# Substitutions in a minibinder for a Saliceae lipid transfer protein domain

The target is a bifunctional inhibitor/plant lipid transfer protein/seed storage helical domain-containing protein from Saliceae, possibly just one domain of it.

Target sequence: MARIVGFLILAISAQAMAKFDVDPHQCQVIFDNFPYCMDFLIGSNDWPSSQCCQRVYDFNALAEHGMGPRAICECIEIIIRTIPMKLRADRISDLPVRCNTHLSFPISEYMDCSSIN

Starting binder, 92 residues: MSEEEKKKLKKEFEEAAKKTKEFAKEHNDPAAKIKNLVLQILPKLIELGLEDDEEIEKEVKKQVKKISKKEGFDEDEELILKRGVEFVLKML

Every structure and every effect on binding here is a computer prediction, not a measurement.

1. The first step is R83N, in the binder's fourth helix, where Arg83 packs against target Phe31. Predicted binding goes up sharply, and this becomes the best design so far. Asn83 touches the same ring, so the contacts don't explain the gain. A small, neutral side chain may simply fit this largely hydrophobic spot better.

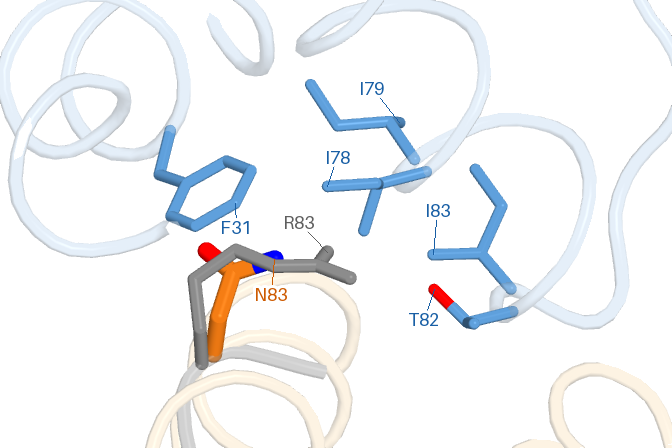
R83N near target Phe31, Ile79 and Thr82, with the old side chain gray, the new one orange and target residues blue. Here and below, any dashes link polar atoms that lie close in one sampled model; the text counts only contacts that most of the models share.

2. M1L changes the binder's first residue, which has no lasting contact with the target. Adding it should make binding weaker, so Met1 stays. Leu1 does reach target Ala2, and the contacts give no clear reason for the decline.

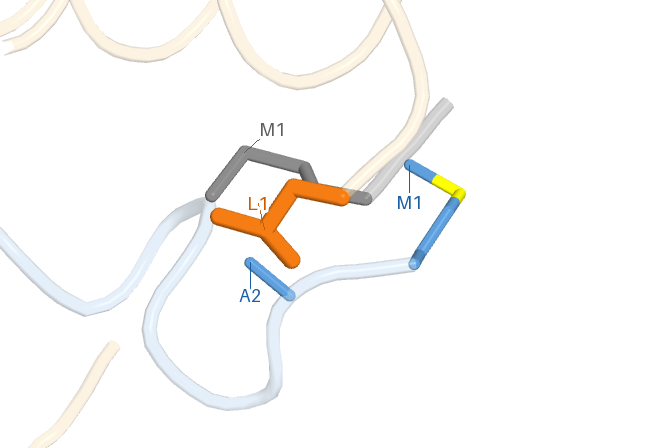
M1L beside target Met1 and Ala2.

3. E5K/L92A alters both ends of the binder: Glu5 grazes target Met1, and Leu92 rests on target Ile4. This variant is predicted to underperform the best design so far and is dropped. Neither new residue holds a contact. Losing leucine's hydrophobic packing is a plausible cost, though the charge reversal could also matter.

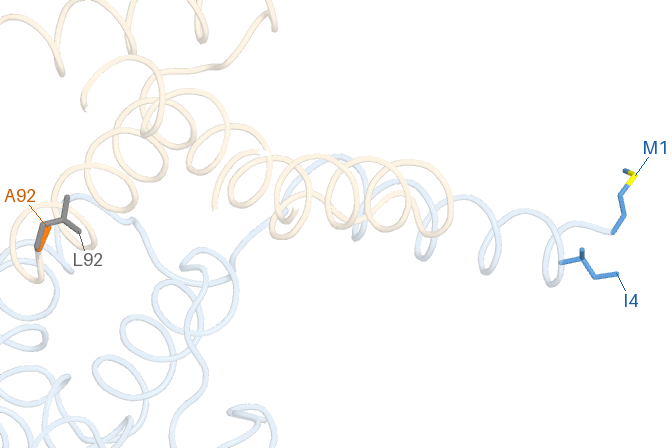
L92A with target Met1 and Ile4.

4. In K35W/V88M, the binder's Lys35, on helix two, lies along target Thr82, Ile83 and Pro84, while Val88, on helix four, also touches Pro84. The modelled association is strongly disfavored, and the pair is discarded. No reliable bound arrangement emerges. Two larger side chains may crowd Pro84, but their effects can't be separated here.

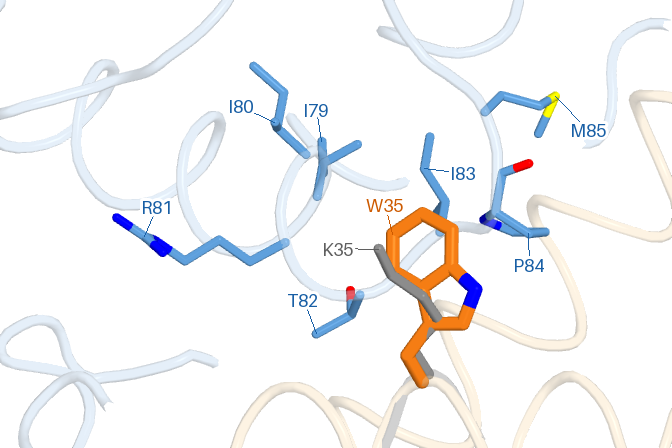
K35W laid onto the earlier design's pose, by target Thr82, Ile83 and Pro84.

5. M91S shortens a residue near the binder's C-terminus that packs against target Ile4, Met38 and Met85. It seems to diminish predicted affinity, so Met91 remains. Ser91 keeps only Met85, and the binder's first helix loses contacts with target Val5 and Gly6. Serine is probably too short and polar to span this greasy patch.

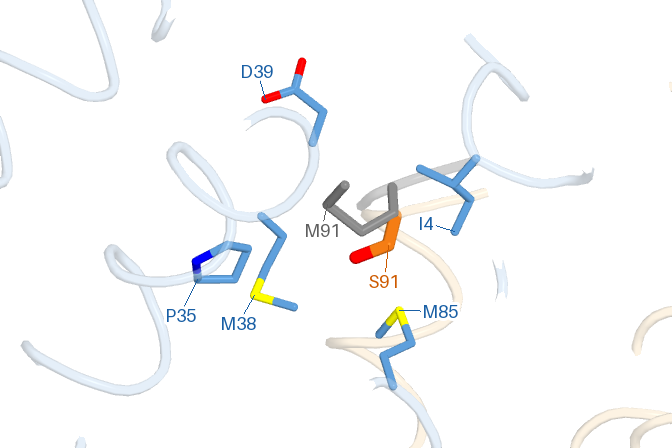
M91S among target Ile4, Met38 and Met85.

6. I80T/F87M changes two residues in the binder's fourth helix. Ile80 touches target Phe20, Pro24 and Ile78, while Phe87 nestles among Phe34, Pro35, Met38, Ile79, Ile83 and Met85. The prediction, in short, is much worse, and neither is kept. The binder has no convincing placement, perhaps because it gives up both hydrophobic bulk and a well-fitted ring.

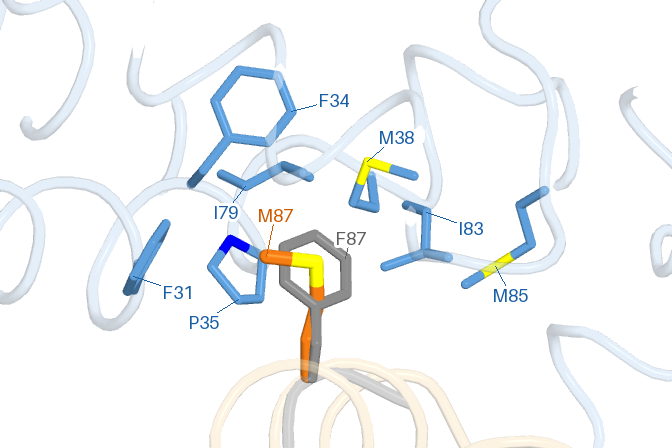
F87M laid onto the earlier design's pose, amid target Phe34, Pro35, Met38 and Ile79.

7. K35L revisits the binder lysine lying across target Thr82, Ile83 and Pro84, this time alone. Predicted binding falls steeply, and Lys35 stays. Again no dependable complex forms, so replacing this lysine could suffice to explain step 4. Its slender chain may pack while leaving the charged tip in water, which neither leucine nor tryptophan can imitate.

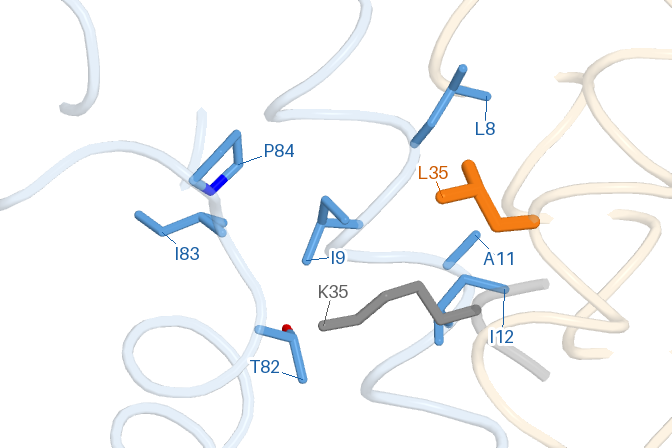
K35L with target residues including Ile12, Thr82, Ile83 and Pro84.

8. H27N/L92V swaps the binder's His27, which brushes target Ala16, and Leu92, which packs on target Ile4. Together they should make binding no different, and the best design so far stands. Asn27 has no lasting contact, and Val92 just skims Arg3 and Ile4. Firm packing at position 92 therefore looks dispensable.

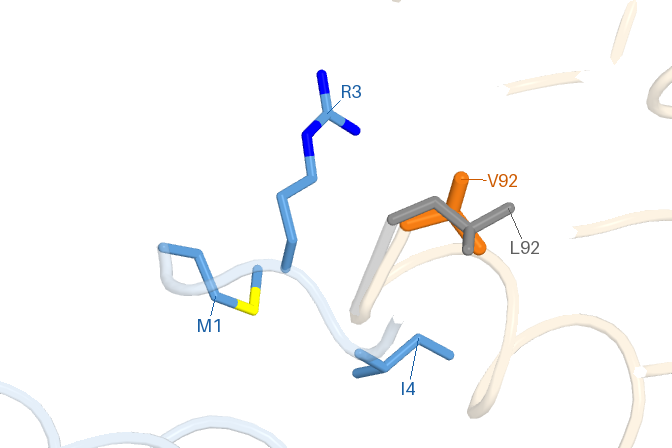
L92V near target Arg3 and Ile4.

9. Next is E12L/M91F. The binder's Glu12 touches target Val5 and hydrogen-bonds to the Gly6 backbone, while Met91 meets Ile4, Met38 and Met85. This variant is expected to bind far less well than the best design so far and is set aside. Its position on the target is uncertain. Leucine can't supply that hydrogen bond, and a rigid ring may fit poorly where methionine bends.

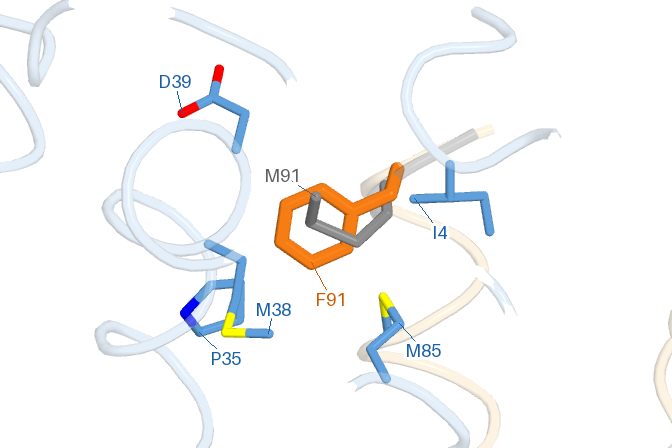
M91F laid onto the earlier design's pose, near target Ile4, Met38 and Met85.

10. I34N puts a polar residue in the binder's second helix, where Ile34 packs against target Phe20 and Thr82. The predicted association is heavily disfavored, so Ile34 stays. Asn34 retains only Thr82. Binder Ile80 also loses Phe20, although Lys35 picks up target Arg81. The amide probably disrupts a hydrophobic cluster around the Phe20 ring.

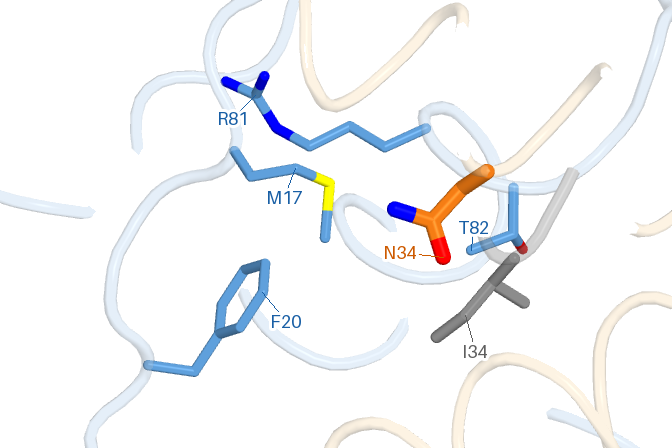
I34N beside target Phe20 and Thr82.

11. D76E/N83E changes the binder's Asp76, which touches target Pro24 near the like-charged Asp23, and Asn83, which rests on Phe31. The pair seems to cut predicted affinity drastically and is dropped. The binder docks differently, with Glu76 out of steady contact and Glu83 forming a salt bridge to target Arg3. A charge beside Phe31 may be unwelcome, consistent with step 1, though Glu76 could share the blame.

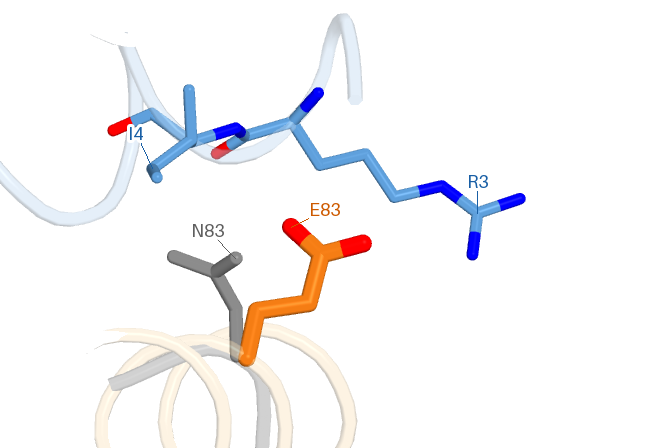
N83E near target Arg3 and Ile4, with the old binder laid onto the new pose.

12. L79Y/G84I enlarges two residues in the binder's fourth helix. Leu79 touches target Pro24 and His25, while Gly84 has no lasting contact. In a word, the prediction is better, making this the best design so far. Tyr79 keeps both contacts and hydrogen-bonds to Gln28, and Ile84 reaches Ile79 and Thr82. The hydroxyl and the added hydrophobic packing could both help, outweighing the first helix's lost contacts with target Val5 and Gly6.

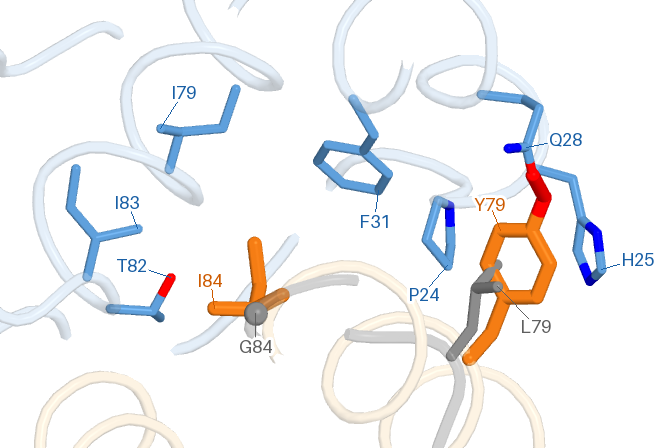
L79Y/G84I with target Pro24, His25, Gln28, Ile79 and Thr82.

13. In A31S/V88Y, the binder's Ala31 sits against target Met17, Phe20 and Arg81, and Val88 against Pro84. Computed binding goes down a long way, so neither is carried forward. Ser31 loses Met17, while Tyr88 keeps Pro84 and adds Met85. A hydroxyl may be costly beside Phe20, or tyrosine may be too bulky despite its extra contact.

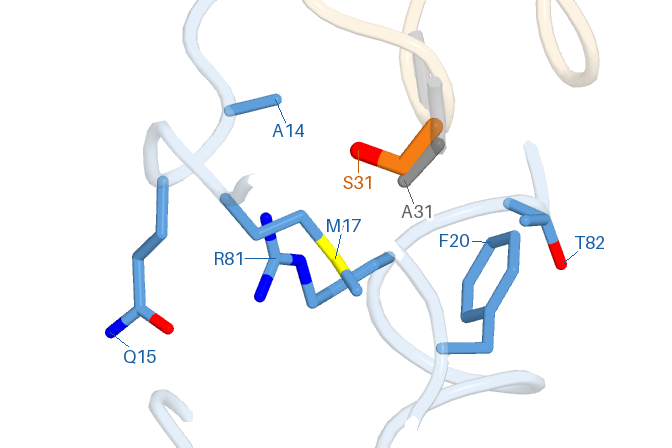
A31S near target Met17, Phe20 and Arg81.

14. A31L/L39A changes that same alanine, along with the binder's Leu39, which touches target Pro84. The pair should make binding tighter, and it becomes the best design so far. The binder shifts: Leu31 packs against Ala16, Phe20, Arg81 and Thr82, Ala39 still meets Pro84, and binder Phe13 gains Pro84 and Met85. Growing one side chain while trimming another may let the second helix settle more snugly.

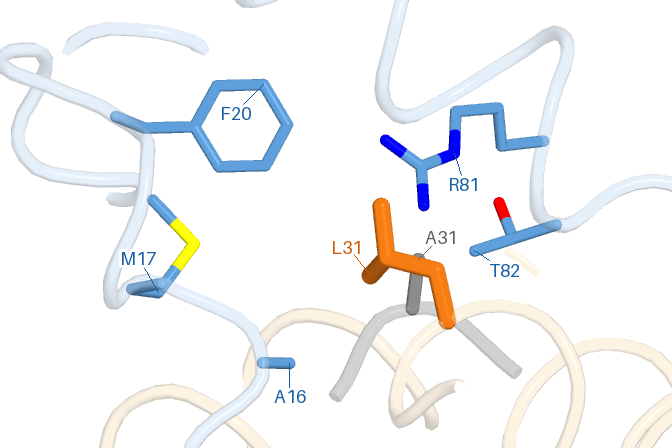
A31L among target Ala16, Phe20, Arg81 and Thr82.

15. E77R/F87W replaces the binder's Glu77, hydrogen-bonded to the backbone of target Ala16, and Phe87, now surrounded by Phe31, Phe34, Pro35, Met38, Ile79 and Ile83. This variant is predicted to fall far short of the best design so far and is discarded. Arg77 trades the hydrogen bond for contact with Met17. Trp87 gains Met85 but loses Phe31, Phe34 and Ile79, suggesting the larger ring can't sit as deeply. Either substitution could be responsible.

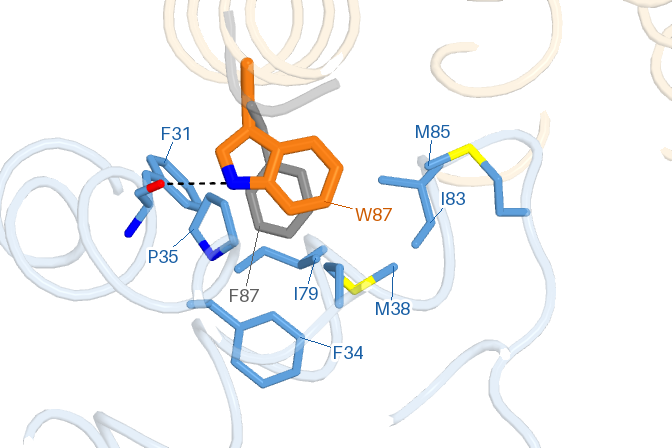
F87W with target Phe31, Phe34, Met38, Ile79 and Met85.

16. D74R reverses a charge in a binder loop, where Asp74 only grazes target Gln15. The modelled association is on par with the best design so far, which is retained. Arg74 packs against Gln15 and hydrogen-bonds to it, and binder Asp76 no longer sits close to target Asp23. Such an exposed hydrogen bond may gain little over bonding to water.

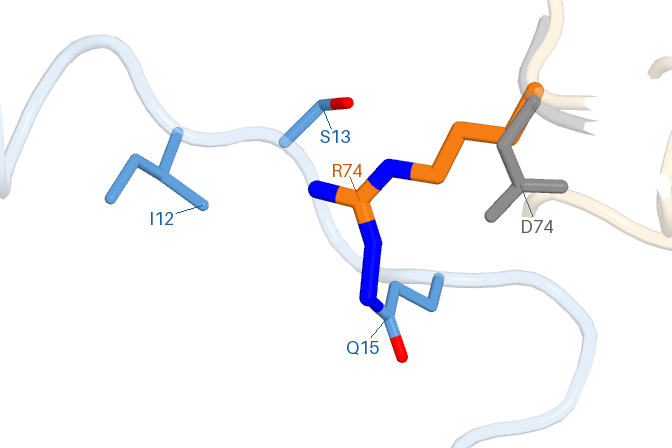
D74R near target Ile12, Ser13 and Gln15.

The best design overall comes from step 14 and carries A31L/L39A/L79Y/R83N/G84I. It is predicted to bind far better than the starting binder, with a confidently modelled interface.

Final sequence: MSEEEKKKLKKEFEEAAKKTKEFAKEHNDPLAKIKNLVAQILPKLIELGLEDDEEIEKEVKKQVKKISKKEGFDEDEEYILKNIVEFVLKML

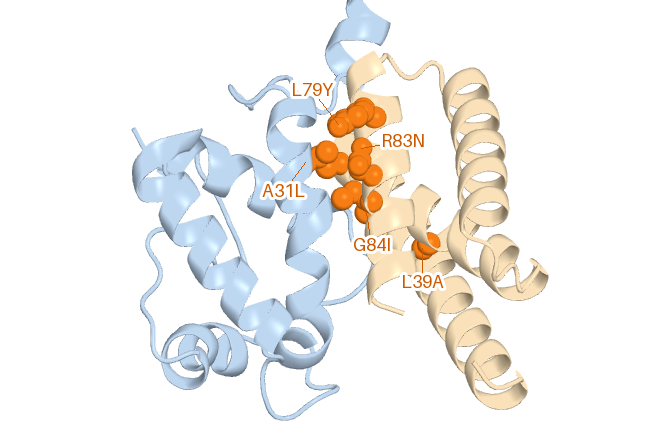
The final complex, with the target pale blue, the binder pale orange and side chains that differ from the start as orange spheres.

The predictions favor a binder that covers this target's hydrophobic surface with its second and fourth helices. On the fourth, they favor Phe87 among target Phe31, Phe34, Met38 and Ile79, flanked by Ile80, Ile84 and a flexible Met91. Neutral polar groups suit the edge, where binder Tyr79 and Asn83 both end up hydrogen-bonding to target Gln28. On the second helix, they favor hydrophobic residues at 31 and 34, near target Phe20 and Thr82, with Lys35 and a small Ala39 against Pro84.

The clearest things to avoid are a hydrophobic replacement for Lys35, a polar residue at 34 or 91, and arginine at 83. Glutamate at 83, bulkier residues at 88 and replacements for Phe87 also fare poorly, though only tested in pairs. Extra contacts at the fringe, as at binder positions 1 and 74, bring no predicted benefit.